How does a binder grip a surface where charged and oily side chains sit side by side? This mostly helical site, on a DUF3135 domain-containing protein from Pseudomonas, mixes glutamate, aspartate, lysine and arginine with tryptophan, methionine, valine and leucine. Covering nonpolar groups is generally favorable, but a charge stripped of its water needs a new partner, so a binder has to manage both at once.

The target sequence is: MSKLPRFEPILKDEMRALWVKHQDPDIRRLLLEVEHSRRVLAEVHDNFEAIHAGWREKVGGGSVAIHQMKTLLANEWNMGRYEKKGR

The binder is a nanobody, and it starts as: EVQLVESGGGVVQPGGSLRLSCAASGFTFSIKAMYWYRQAAGIERELIASITSRGYTYYVDSVKGRFTISRDNSENTMYLQMNSLRAEDTGLYYCASDPDEDTLSPEMSLYWGQGTLVTVSS

Folding the sequences together gives this model.
């Protein structure tokens, strides 16, 4: 379960505006950590789509785990946290 | 090609007002943060205001309450309404936008306009 308060996700242009506004190394390091994590998440999403496509071709039917992962990644992507690469 | 064209600068008396415009082309304006910078003689350019794609604004303390940044995404134009102008507001005003590069780094370069001159004198 999430224990974070509700908040709106920060978009890429908002992160860049904060980068331009702040010269503080601590703020800039936090922004880099967020960017890095989002790039990792984009790669996870891309790999998941390949795994899911392979599963549909060879197995078919339903899987709770695949559905849960699809929903998780779709929610994060739809919030604008990252763009998927080349798909 | 990315182009930013500032306009609206001029000579004004202290206490007066000016509205600057920045017409943008060559990129998707509606998803980019936009910035106003100012350069007084002998000083490096300084950020004075910014606006994000969702309309969140930032102002440095010296202009807060006197300047208003805004954008019109349908016209690909950003504005700076400058009120209660002071002699220290004199300088070259630049429009800037986020680069195409999707990275955060100290060596990042913004796209820049040519600047419009604002002179506040009695």
């Amino acid at each position: 379960m999430s224990k974070l308060p509700r908040f709106e996700p920060i978009l890429k242009d908002e992160m860049r505006a904060l980068w331009v506004k702040h010269q503080d190394p601590d703020i800039r390091r936090l922004l880099l950590e967020v960017e890095h994590s989002r790039r990792v998440l984009a790669e996870v999403h891309d790999n998941f789509e390949a795994i899911h496509a392979g599963w549909r071709e060879k197995v078919g039917g339903g899987s709770v785990a695949i559905h849960q992962m699809k929903t998780l990644l779709a929610n994060e992507w739809n919030m604008g946290r990252y763009e998927k690469k080349g798909r | 090609e990315v182009q930013l064209v500032e306009s609206g600068g001029g000579v004004v008396q202290p206490g007066g007002s000016l509205r600057l415009s920045c017409a943008a082309s060559g990129f998707t304006f509606s998803i980019k943060a936009m910035y106003w910078y100012r350069q007084a003689a002998g000083i490096e350019r300084e950020l004075i205001a910014s606006i994000t794609s969702r309309g969140y604004t930032y102002y440095v303390d010296s202009v807060k309450g006197r300047f208003t940044i805004s954008r019109d995404n349908s016209e690909n134009t950003m504005y700076l309404q400058m009120n209660s102008l002071r002699a220290e507001d004199t300088g070259l005003y630049y429009c800037a936008s986020d680069p195409d590069e999707d990275t955060l780094s100290p060596e990042m370069s913004l796209y820049w306009g040519q600047g419009t001159l604002v002179t506040v004198s009695s």

All structures and binding effects here are computed rather than measured, and they may be mistaken. Residues are numbered sequentially along each chain, not by an antibody scheme.

In the starting model, the binder's CDR2 loop meets the target's acidic E8, D13 and E14, while CDR1 lies against target A17 and V20. CDR3 reaches across target K12, R16 and W19 toward L31, E35 and R39. Each variant is compared with the baseline, the best design so far, and its substitutions carry forward only if it ranks better.

## Variant 1: A33S, Y35N, D102I

Combining A33S and Y35N in CDR1 with D102I in CDR3 sends computed binding sharply down. In the baseline, binder A33 grazes target D13 and A17, and binder Y35 rests against target A17 and V20. Binder D102 forms a salt bridge with target K12 and a backbone hydrogen bond to target R39. The variant cannot be placed reliably on the target. Losing the ring or the charge could be responsible, but the three effects cannot be separated.

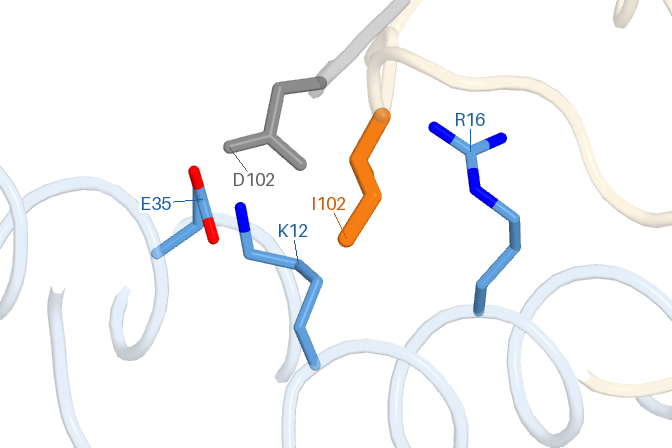
D102I is laid onto the baseline pose near target K12, R16 and E35, with the old side chain gray, the new one orange and target residues blue. Dashes in these pictures mark polar contacts in a single prediction; the text follows the consensus of the predictions, so the two can differ.

## Variant 2: L104F

L104F, in CDR3, leaves predicted binding essentially unchanged. The leucine sits among target R16, W19, L31 and E35. Phenylalanine adds target M15 and L32 but gives up L31, and binder D98 gains a salt bridge with target R16. The patch seems to accept either hydrophobic side chain, and the baseline keeps leucine.

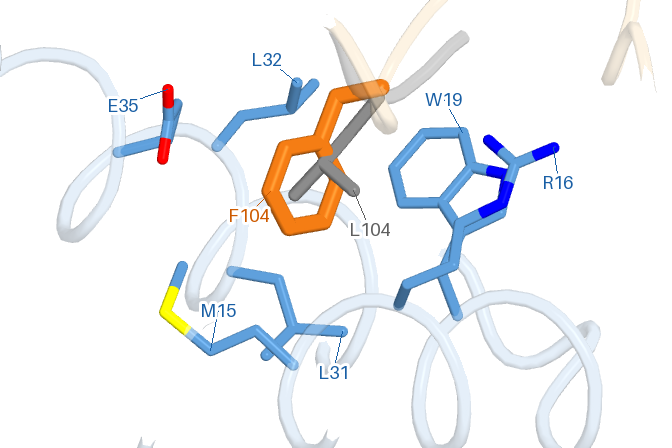
L104F is shown with target M15, R16, W19, L31, L32 and E35.

## Variant 3: S105G

With S105G in CDR3, the design ranks better and becomes the baseline. Serine and glycine both only brush target W19, so the contacts do not explain the gain. Glycine allows backbone angles that other residues find costly, which may help the loop settle against the target.

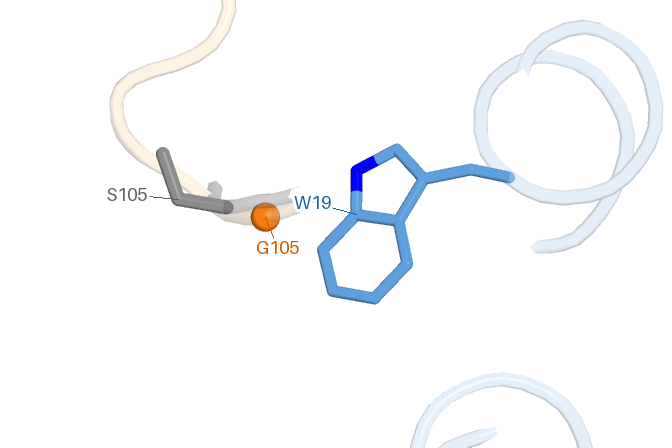
S105G is shown beside target W19.

## Variant 4: K32Q, Y35L, S53D

K32Q and Y35L in CDR1, together with S53D in CDR2, greatly reduce predicted binding, and no dependable model of the complex emerges. K32Q removes a positive charge near target R16, which looks helpful in principle. However, Y35L takes away the ring lying against target A17 and V20, and S53D puts an acid where serine hydrogen-bonds to target D13, itself an acid. Either could outweigh the relief, though neither is tested alone.

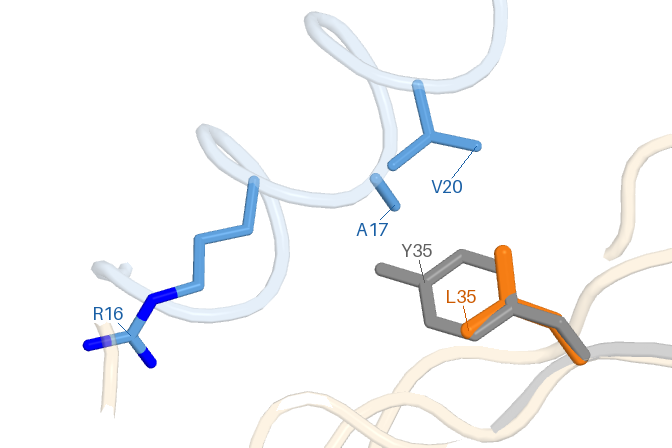
Y35L is laid onto the baseline pose near target R16, A17 and V20.

## Variant 5: L110F

Computed binding goes down with L110F in CDR3. The leucine has no lasting contact with the target, and the phenylalanine only just reaches target V20. A close approach between like charges, binder D102 and target E35, also disappears. Neither change accounts for the decline.

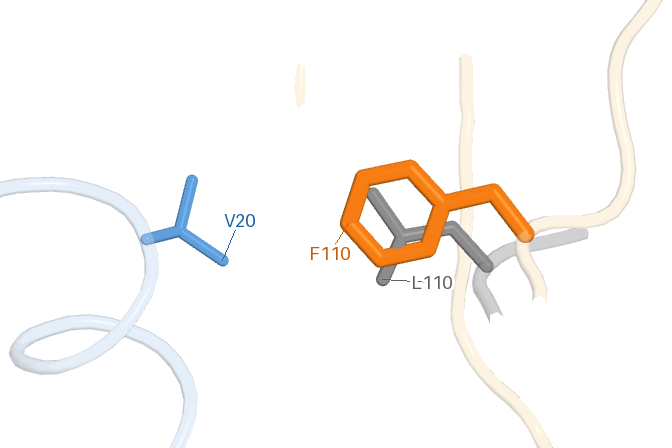
L110F is shown beside target V20.

## Variant 6: R54F

The CDR2 substitution R54F ranks far worse. The arginine forms salt bridges with target E8 and E14, hydrogen-bonds to the backbone of target P9 and leans on target L11. With phenylalanine, the binder has no convincing placement. A ring might serve against the leucine, but it offers neither a charge nor a hydrogen-bond donor, and this acidic patch probably depends on those.

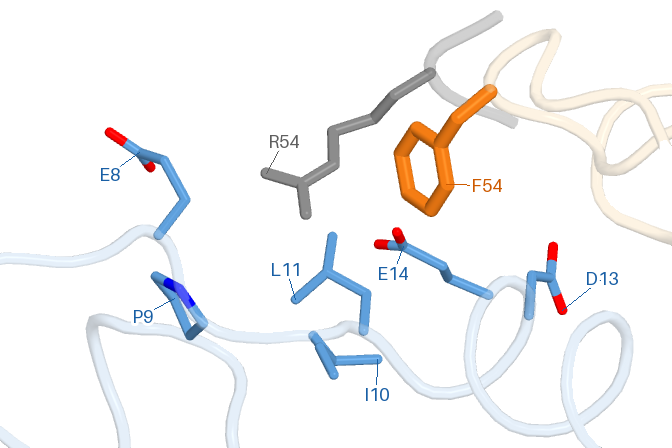
R54F is shown with target E8, P9, I10, L11, D13 and E14.

## Variant 7: P106L

Predicted binding is greatly reduced by P106L in CDR3. The proline lies against target W19, whereas the leucine variant yields no trustworthy pose. Proline pairs well with aromatic rings and also restrains the backbone. Leucine is hydrophobic too, so the loss suggests that shape or loop stiffness matters here.

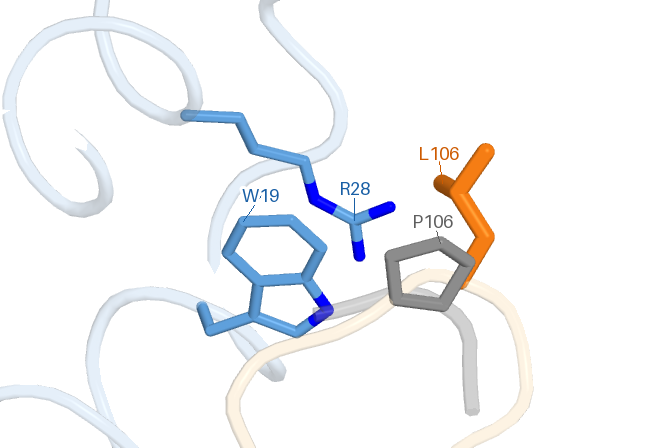
P106L is shown with target W19 and R28.

## Variant 8: I31L

I31L, in CDR1, ranks worse. Both isomers make only glancing contact with target D13, and the differences appear elsewhere. Binder A33 gains a backbone hydrogen bond to target D13, and binder M108 reaches target V20. Meanwhile, binder D102 loses its salt bridge with target K12, along with its proximity to the like-charged target E35. These mixed changes give no clear cause, but they show how a conservative substitution can shift modelled contacts in another loop.

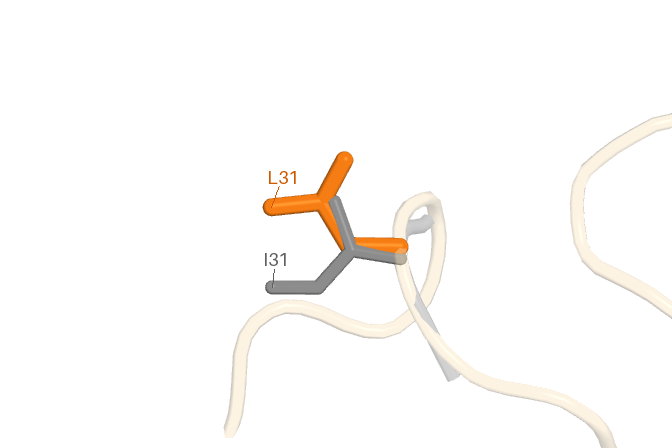
I31L is shown with no target residue close enough to be drawn.

## Variant 9: G105W

When G105W puts tryptophan into CDR3, computed binding goes down. The new ring presses against target W19, which glycine hardly reaches, so added contact does not guarantee a better rank. The bulk, or the loss of glycine's backbone freedom, may cost more than the contact returns.

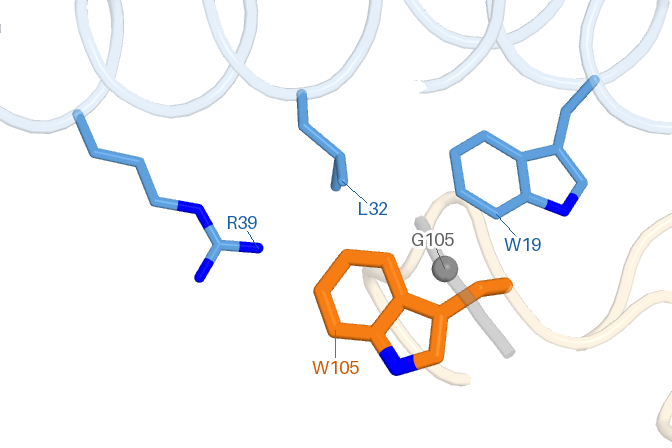
G105W is shown with target W19, L32 and R39.

## Variant 10: L104F

L104F, now made next to binder G105, improves predicted binding and joins the baseline. The ring keeps leucine's contacts with target R16, W19, L31 and E35 and adds K12, M15 and L32. Elsewhere, binder R54 settles against target E8, and binder D98 comes near the like-charged target D13.

The same substitution is neutral in variant 2, where the only difference is serine at binder position 105. Glycine plausibly lets the larger ring seat more fully. A substitution can therefore be worth retesting once its neighbor changes.

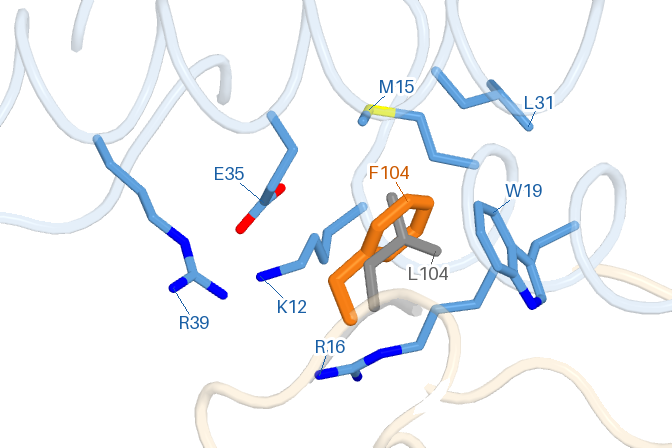
L104F is shown with target K12, M15, R16, W19, L31, E35 and R39.

## Variant 11: D98I, F104L, P106D

Together, the CDR3 substitutions D98I, F104L and P106D rank worse. D98I removes an acid near target D13, keeps contact with target R16 and adds a backbone hydrogen bond to it. F104L loses target K12 and L32, and P106D trades contact with target W19 for a salt bridge with target R28. Binder A33 also gains a backbone hydrogen bond to target D13, while binder P99 leaves target R16. The new polar bonds apparently fail to repay the lost packing, though no single substitution can be blamed.

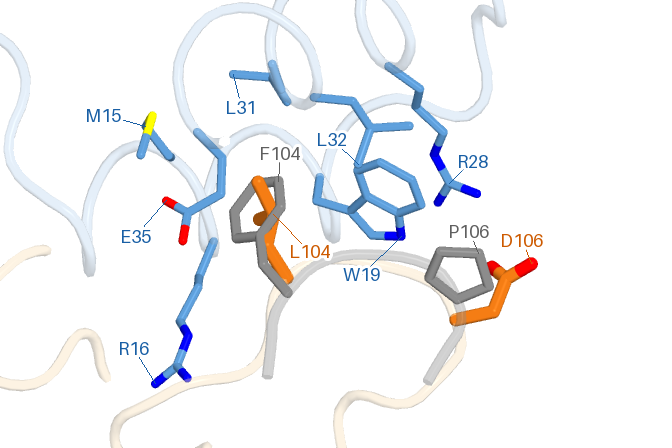
F104L and P106D are shown with target M15, R16, W19, R28, L31, L32 and E35.

## Variant 12: I31T

Computed binding holds about level with I31T in CDR1, so isoleucine stays. Either residue merely skims target D13. Binder A33 gains a backbone hydrogen bond to that aspartate, and binder E101 meets target K12. Binder K32 and D98 move clear of like charges, while binder P99 loses touch with target R16. These small shifts may cancel out.

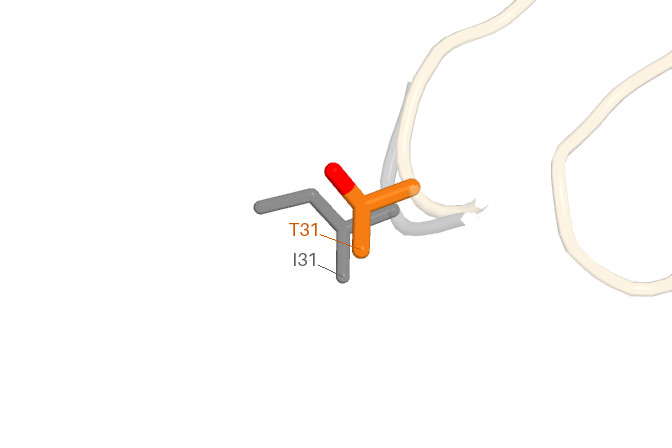
I31T is shown with no target residue near enough to appear.

## Variant 13: F104S

F104S brings a steep fall in computed binding. The phenylalanine spans target K12, M15, R16, W19, L31, L32 and E35, and with serine the model finds no reliable arrangement. A small polar side chain presumably leaves the hydrophobic part of that patch uncovered.

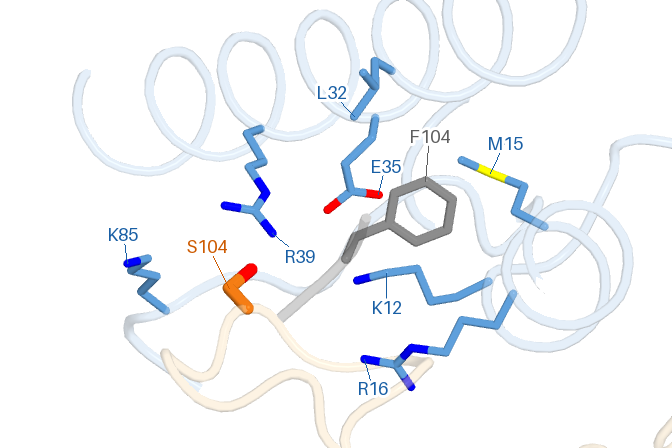
F104S is laid onto the baseline pose near target K12, M15, R16, L32, E35, R39 and K85.

## Variant 14: F104D

The F104D variant ranks far worse, and its position on the target is uncertain. Target K12 and R16 might seem to invite an acid, but aspartate would also face target E35 and the nonpolar M15, W19, L31 and L32. Taken with the serine and leucine results, this suggests that binder position 104 needs hydrophobic bulk despite the charges around it.

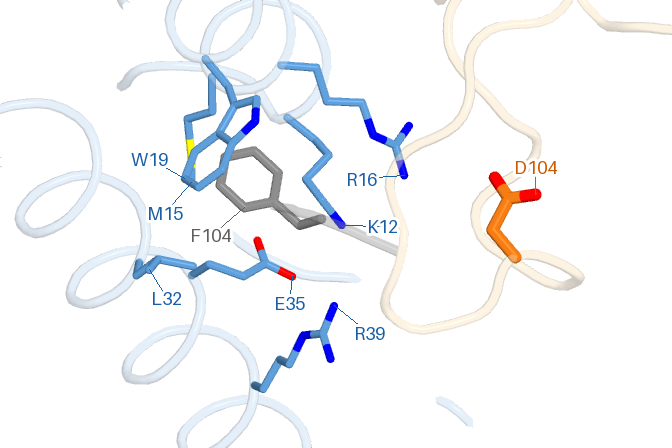
F104D is laid onto the baseline pose near target K12, M15, R16, W19, L32, E35 and R39.

## Variant 15: D98L, S109K, L110F

With D98L, S109K and L110F in CDR3, computed binding goes up, and all three enter the baseline. D98L removes the negative charge near target D13, leaving light contact with target R16 and V20. Binder K109, like the serine before it, has no persistent target contact, while binder F110 now rests against target V20.

Elsewhere, binder A33 gains a backbone hydrogen bond to target D13, binder Y35 hydrogen-bonds to the backbone of target A17, and binder E101 forms a salt bridge with target K12. Binder K32 and P99 draw away from target R16, and binder F104 from target K12. Relief of charge repulsion may contribute, but the credit belongs to the set, especially since L110F alone ranks worse on an earlier baseline.

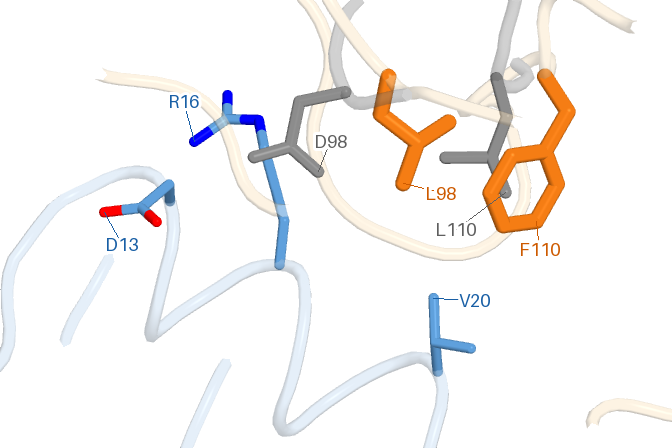
D98L and L110F are shown with target D13, R16 and V20.

## Variant 16: Y56R

Predicted binding is about the same after Y56R in CDR2, and tyrosine is retained. The tyrosine hydrogen-bonds to target E8 and lies against both E8 and E14, whereas arginine forms salt bridges with the pair. Charged groups pay to shed water, and binder R54 already engages these acids, which may explain why the new bridges bring no advantage.

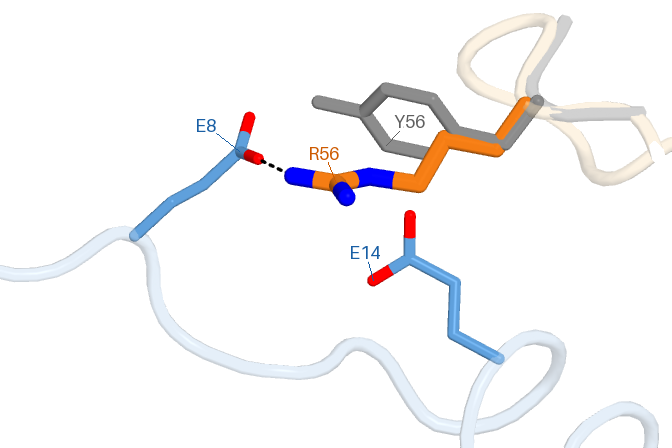
Y56R is shown with target E8 and E14.

## Variant 17: M108D

M108D, in CDR3, reduces predicted binding. Methionine lies along target R16 and W19, and aspartate replaces that packing with a salt bridge to R16. Binder E101 also exchanges its salt bridge with target K12 for a backbone hydrogen bond. At this spot, covering the arginine and tryptophan seems to be worth more than pairing with the charge.

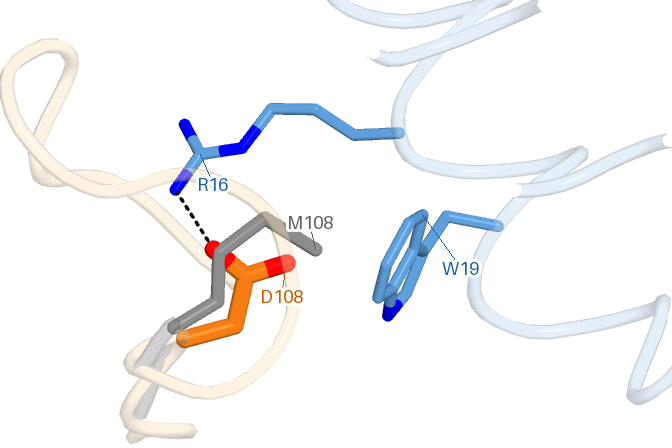
M108D is shown with target R16 and W19.

## Variant 18: T103I

The ranking hardly moves with T103I in CDR3, so threonine remains. Both residues hydrogen-bond to target R16 through their backbone, which probably explains why the side chain can vary. Binder D100 gains a backbone hydrogen bond to target R16, while binder E101 loses its salt bridge with target K12.

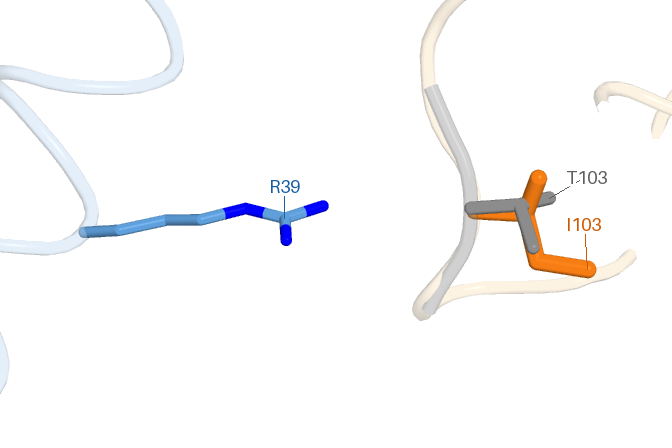
T103I is shown beside target R39.

## Variant 19: T52S, E101Y, G105M

T52S in CDR2, combined with E101Y and G105M in CDR3, ranks far worse and gives no credible pose. T52S trims a side chain that touches target E14. E101Y removes the charge that pairs with target K12, although that charge also sits near the acidic target E83. G105M replaces the flexible glycine beside target W19. Any of the three could contribute to the loss.

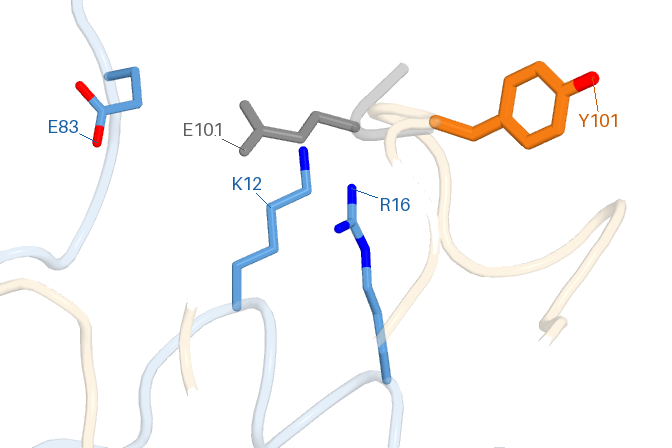
E101Y is shown with target K12, R16 and E83.

## What this target wants from a binder

The best design is variant 15, which carries D98L, L104F, S105G, S109K and L110F. It ranks far better than the start, and its interface is predicted with moderate confidence.

Its sequence is: EVQLVESGGGVVQPGGSLRLSCAASGFTFSIKAMYWYRQAAGIERELIASITSRGYTYYVDSVKGRFTISRDNSENTMYLQMNSLRAEDTGLYYCASLPDEDTFGPEMKFYWGQGTLVTVSS

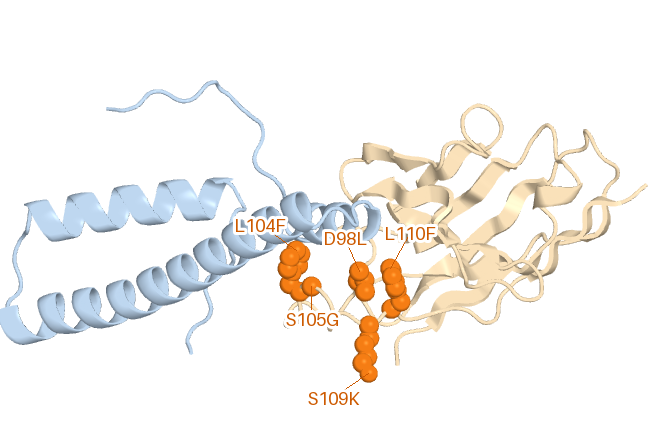
The whole complex is shown with the target pale blue, the binder pale orange and the side chains that differ from the start as orange spheres.

The predictions favor a hydrophobic center in CDR3. Binder position 104 does best with phenylalanine, which covers target M15, W19, L31 and L32 as well as R16 and E35, and its advantage over leucine appears with glycine at 105. Binder P106 and M108 complete the cover of target W19. Binder L98, K109 and F110 are supported only as a group.

At the target's acidic patch, the predictions favor polar partners: arginine at binder position 54 for target E8 and E14, with tyrosine or arginine at 56. The best model also has binder S53 and the backbone of A33 hydrogen-bonded to target D13, binder Y35 against target A17 and V20, and binder E101 paired with target K12, though none of these positions is varied alone.

They disfavor small polar or acidic residues at binder position 104, tryptophan at 105, leucine in place of P106 or I31, and phenylalanine in place of R54. They also argue against giving up packing around target W19 to gain a salt bridge, however inviting the nearby charges look.